Q: The target is a GntR-family transcriptional regulator from Succinatimonas, possibly one domain of it: METNTSSTLTVRIERHLLDTIKTANLTSGMPIPSEIQTVKDLQISRGVVREAYRSLESLGLIEIKSGKRPVIKDPDPASLIKFLDFHRDIGHFSIDAILEAVRGIELSAVQLAVQRADDDNRKTLNNIYLELEKNADKSFAFLSELKNFHETVILISANPIYRLFFSALYSQLNANLTEAFLSLSKKEKKKLLKMHKNIVSAFNNKKSADSAYAFIEYADALKEILLKPKHAEE

The starting binder is a nanobody, numbered sequentially rather than by an antibody scheme: ELQLVESGGGLVQAGGSLTVSCAASGFTVSSSNMGWSRQAPGKERELVAYIAASGRTFYEDTVKGRFTISRDNAKNTLYLQMNSLKPEDTAMYYCARRITEGWFTFYWGQGTQVTVSG

Modelled complex:
Amino acid sequence: METNTSSTLTVRIERHLLDTIKTANLTSGMPIPSEIQTVKDLQISRGVVREAYRSLESLGLIEIKSGKRPVIKDPDPASLIKFLDFHRDIGHFSIDAILEAVRGIELSAVQLAVQRADDDNRKTLNNIYLELEKNADKSFAFLSELKNFHETVILISANPIYRLFFSALYSQLNANLTEAFLSLSKKEKKKLLKMHKNIVSAFNNKKSADSAYAFIEYADALKEILLKPKHAEE
Amino acid sequence: ELQLVESGGGLVQAGGSLTVSCAASGFTVSSSNMGWSRQAPGKERELVAYIAASGRTFYEDTVKGRFTISRDNAKNTLYLQMNSLKPEDTAMYYCARRITEGWFTFYWGQGTQVTVSG
């Protein structure tokens, strides 16, 4: 006997699938029950089950391919990016608020990364710094290595939530940051190099507090570069 | 579904000019961040010109003043006008579209060959 609304049935389907995943210890790439099996197991209409599966797919939680059972996806920022894009477009989230959030995450991440880095992590970061220095005269290559440096710091921090949110929030700044960095003078690139040398030094000396001070200096410089009216108006 | 098709490459004398084109489908050029990369034999691919969605343009130092990136929104086409060509400009030239899932990450076309002789 049907005693619930369509949205209540959708929640029951989602709970059922979550319980199945947990009980069977399923992980990314592993199949979950088909829509047909779920209809049979729960005695809920095909239309309602399909709606629930499409909802999970739209959130990036599962992947559905024709003729195959749905599979669990790794955490993926795409749905979060769509959420942020929408609220940015209608004026709920300012660029300044996004920048503030990104800075907060990376300030914490750089300190964790110093604490959690092994020798291979430190070698990797030192090598990226050398590539930054080598490419100081090549604006596109310099930007590419700058990206690599900060992404590596986030990876070394070993917090998958930081990685997810950093990626999604940074996507909102992506075009502005790209233009700002491509507009840097040779003198300004030299200043950024020194700031990154200080971050690397904090890693080599295993000094989390020094990494925070070095990052704040960089973050302040980035804010000034990003928010210059000249970059935005040209 | 997304496609970038380059054309207009060829042989040109040193000091000459050439324009390469990129016909885009599956997205709108006028609202996209795009560029031109090149790869010379035995060398790594390098971005040489970039146009932001805002219309603002940027160039690698080695081509600045000689190359001009532009777009024709009605034709959904990206261009690279190359003047004062040098033998070191010889490369396969690729249209590039920046993708949103990464910072400074690109999807490329098949490329068009530009050869500068003399």

Where do they meet?

A: At a mostly helical site, where the target's hydrophobic F140, L143 and L182 lie among polar residues such as K147, N174, T178 and E179. All structures and changes in binding here are computed, not measured.

Q: The first swap is A to R at position 52, in CDR2, where alanine rests against the target's E179. Does it help or hurt?

A: It is predicted to hurt badly, leaving no reliable binding pose. Arginine could complement E179's charge, but probably lacks room here.

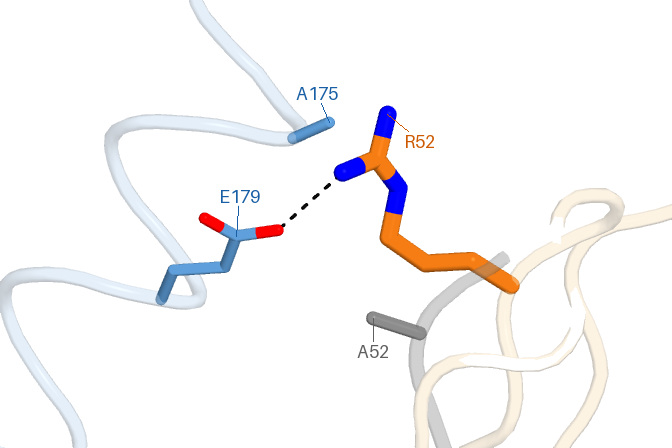
A to R at position 52, with the old side chain gray, the new one orange, and target residues A175 and E179 blue. Here and below, any dashes link polar atoms that lie close in one sampled model; the description keeps to bonds found in a majority of the models.

Q: Next come N to L at position 33 in CDR1 and F to W at position 104 in CDR3. N33 grazes the target's A175, while F104 nestles against its F140, L143, S144 and T178. How does this mutant rank against the running best, still the starting design?

A: Far below it, with no convincing predicted complex. Tryptophan may overfill phenylalanine's space, though the leucine could also be responsible.

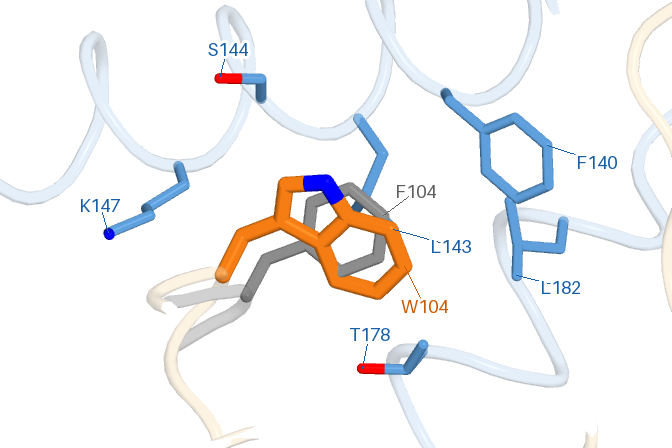
F to W at position 104, overlaid on the earlier pose, with target residues including F140, L143, S144 and T178.

Q: Take A to V at position 52 with F to R at position 58. Both old CDR2 residues touch the target's E179, and F58 also meets its F140 and L182. Is binding predicted to be stronger?

A: No, it appears far weaker, and the nanobody's placement is uncertain. Crowding at 52 and lost aromatic packing at 58 are both plausible causes.

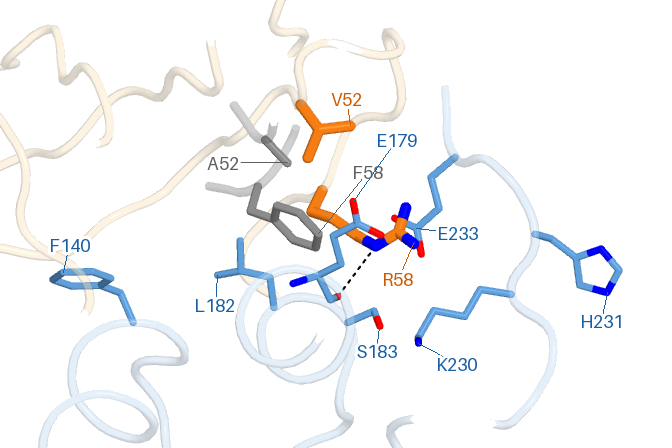
F to R at position 58 and A to V at position 52, with target residues including F140, E179 and L182.

Q: What about A to D at position 52, beside the target's E179, with R to L at position 56? R56, in CDR2, hydrogen-bonds to the target's S183 and H231 backbone. Help or harm?

A: Considerable predicted harm, with no dependable pose. Aspartate may repel E179, and leucine's side chain cannot replace arginine's hydrogen bonds.

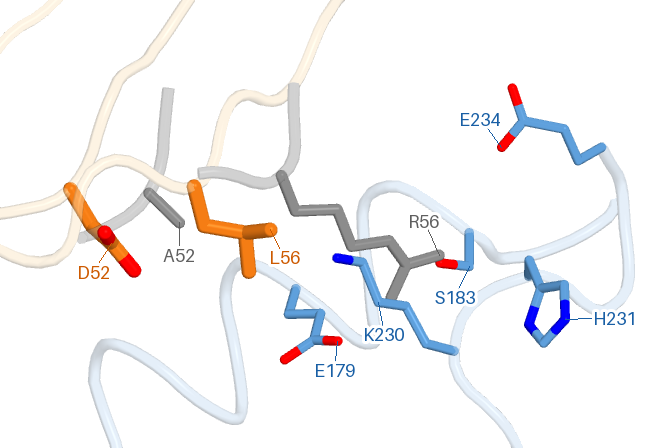
R to L at position 56 and A to D at position 52, with target residues including E179, S183 and H231.

Q: CDR2's Y50 lies against the target's F140, T178 and L182. Where does Y to A at position 50 rank?

A: Far below the running best in predicted binding, with no settled pose. This swap stands alone, so the ring's packing probably matters greatly.

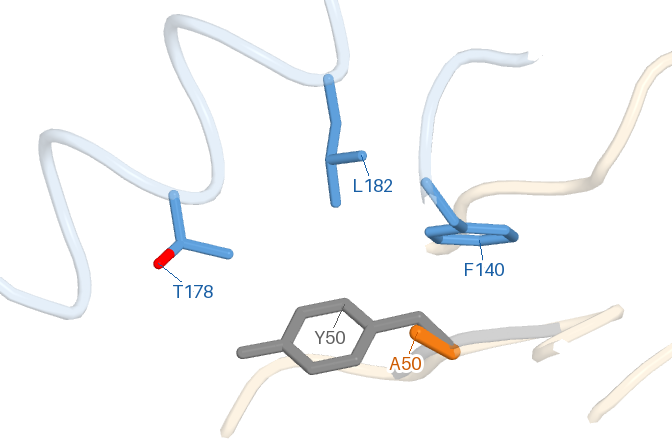
Y to A at position 50, overlaid on the earlier pose, with target residues F140, T178 and L182.

Q: Now S to R at position 54 and I to R at position 99. CDR2's S54 hydrogen-bonds to the target's E179, and CDR3's I99 brushes the target's N174. Is stronger binding expected?

A: Yes, and this becomes the running best. R54 has no lasting target contact, while R99 hydrogen-bonds through its backbone to N174. That may steady CDR3, but neither swap can be credited alone.

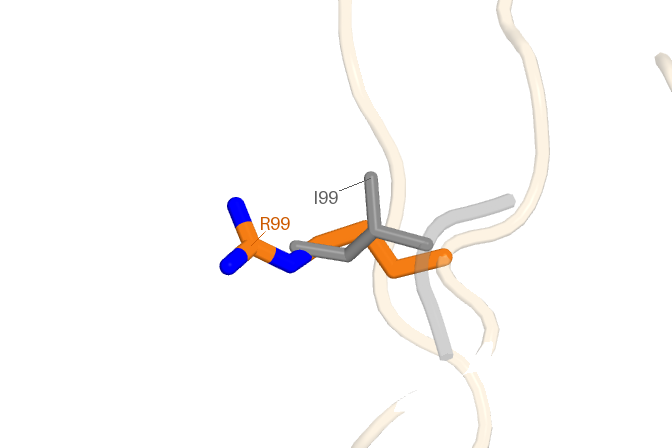
I to R at position 99, with no target residue close enough to be drawn.

Q: From there, take I to Q at position 51 and F to Y at position 58, both in CDR2. I51 has no regular target contact, and F58 touches the target's F140, E179 and L182. Does the pair help?

A: It hurts predicted binding. Q51 gains no steady partner and Y58 keeps the same neighbours, so the contacts don't explain the loss.

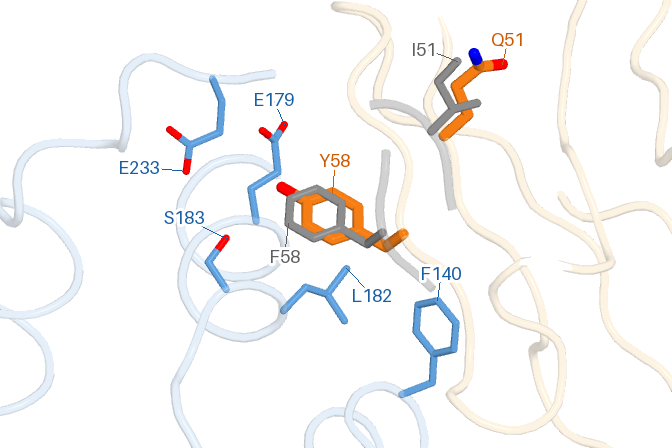
F to Y at position 58 and I to Q at position 51, with target residues including F140, E179 and L182.

Q: F to T at position 58 replaces that same ring, together with T to Q at position 100, a CDR3 residue skimming the target's S171 and N174. How does this mutant rank?

A: Far below the running best, with no trustworthy modelled pose. Threonine probably cannot cover the surface that phenylalanine does, although glutamine's share is unknown.

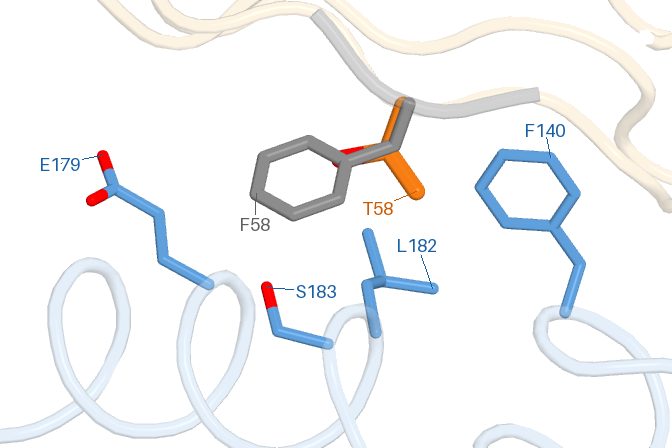
F to T at position 58, with target residues F140, E179, L182 and S183.

Q: And F to Y at position 58 alone, against the target's F140, E179 and L182? Is predicted binding stronger?

A: No, it appears weaker. Y58 keeps the packing and adds a hydrogen bond to E179, but the binder's R56 loses its bond to the target's S183. The hydroxyl may shift CDR2 unfavorably, and this swap could account for the earlier tyrosine mutant's loss too.

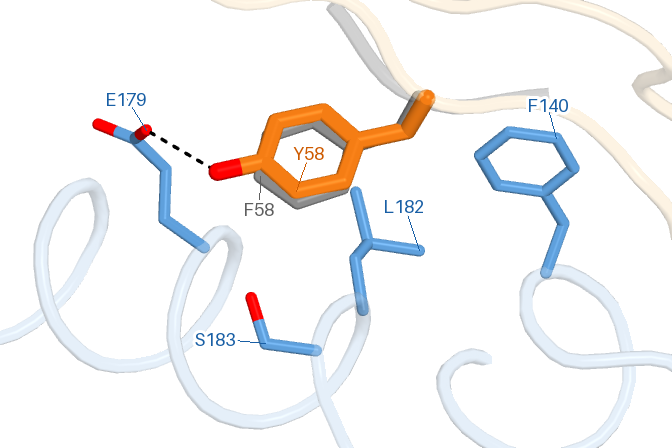
F to Y at position 58, with target residues F140, E179, L182 and S183.

Q: In CDR3, consider R to T at position 98 and W to M at position 103. R98 now leans on the target's N174 and A175, and W103 on its L143, L146, K147, Y170, L177 and F181. Help or hurt?

A: They hurt severely in the prediction, and no clear pose emerges. Methionine probably underfills tryptophan's broad, mostly hydrophobic pocket, though the swap at 98 may contribute.

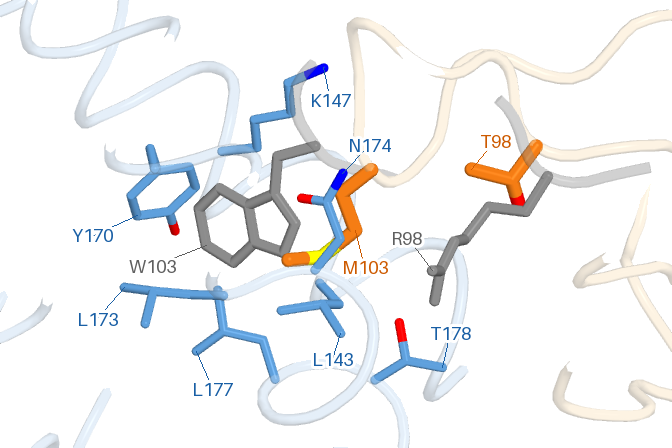
W to M at position 103 and R to T at position 98, with target residues including L143, Y170, N174 and L177.

Q: Next are G to N at position 55 and T to V at position 105. CDR2's G55 has no stable target contact, and CDR3's T105 now only grazes the target's K147. Above or below the running best?

A: Below it in predicted binding. Contacts at both positions are unchanged, and the binder's R98 even gains a hydrogen bond to the target's N174, so the cause is unclear.

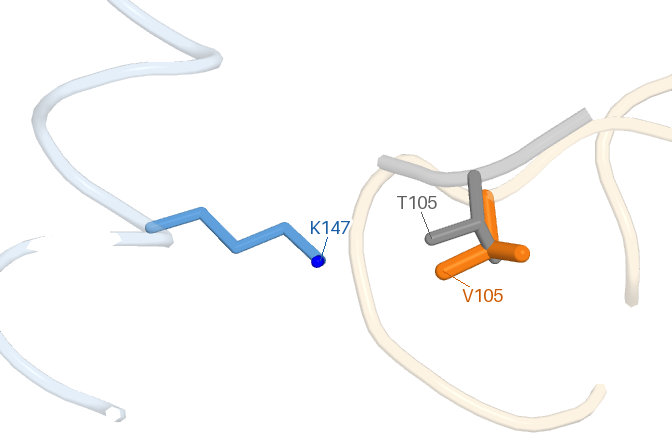
T to V at position 105, with target residue K147.

Q: Take N to P at position 33 and T to K at position 100. N33 now has no consistent target contact, and T100 lightly touches the target's S171 and N174. Is this predicted to bind more strongly?

A: Yes, and it becomes the running best. K100 forms a salt bridge with the target's D85 and lies against its I81, as does the binder's E101. Lysine's reach and charge seem to extend the interface. P33 makes no steady contact, but could contribute by stiffening CDR1.

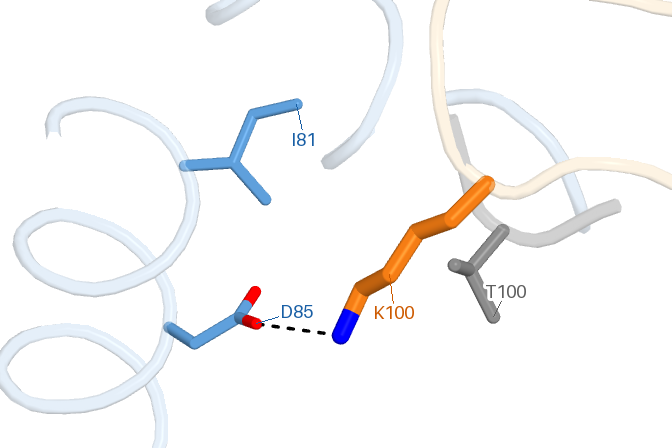
T to K at position 100, with target residues I81 and D85.

Q: The backbone of CDR3's G102 hydrogen-bonds to the target's N174. Does G to D at position 102 help or hurt?

A: It is predicted to hurt greatly. D102 merely brushes the target's K147 and N174, the backbone bond disappears, and the binder's K100 and E101 lose their packing against the target's I81. The loop probably needs glycine's small size or flexibility.

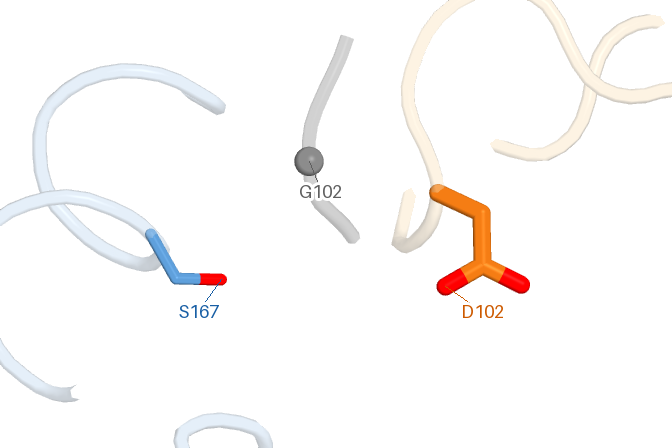
G to D at position 102, with target residue S167.

Q: The binder's R98 now hydrogen-bonds to the target's N174 and T178 and presses against N174. Where does R to Q at position 98 rank?

A: Above the running best in predicted binding, so it is kept. Q98 retains both hydrogen bonds without the packing. A shorter, neutral side chain may satisfy these uncharged partners more easily.

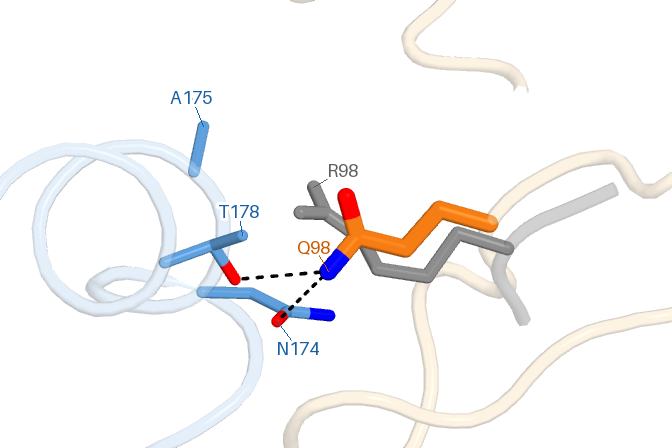
R to Q at position 98, with target residues N174, A175 and T178.

Q: Which design is best overall?

A: The one carrying P33, R54, Q98, R99 and K100, predicted to bind far better than the start, with a confidently modelled interface: ELQLVESGGGLVQAGGSLTVSCAASGFTVSSSPMGWSRQAPGKERELVAYIAARGRTFYEDTVKGRFTISRDNAKNTLYLQMNSLKPEDTAMYYCARQRKEGWFTFYWGQGTQVTVSG

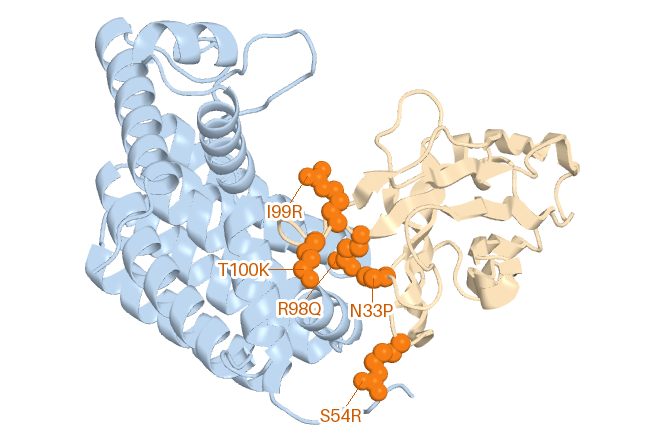
The whole final complex, with the target pale blue, the binder pale orange, and side chains that differ from the start as orange spheres.

Q: What does this target want from a binder?

A: The predictions favor an aromatic core, with the binder's Y50, F58 and F104 around the target's F140, and W103 in the pocket lined by the target's L143, Y170 and F181. They favor glutamine at 98 bonding to the target's N174 and T178, with the CDR3 backbone also engaging N174. Lysine at 100 reaching the target's D85 looks useful, though that evidence comes from a paired swap.

They favor keeping alanine at 52 and glycine at 102, and avoiding larger or charged replacements there. They disfavor removing the ring at 50, or even adding a hydroxyl at 58. Replacing W103 or F104 also looks risky, although neither is swapped alone.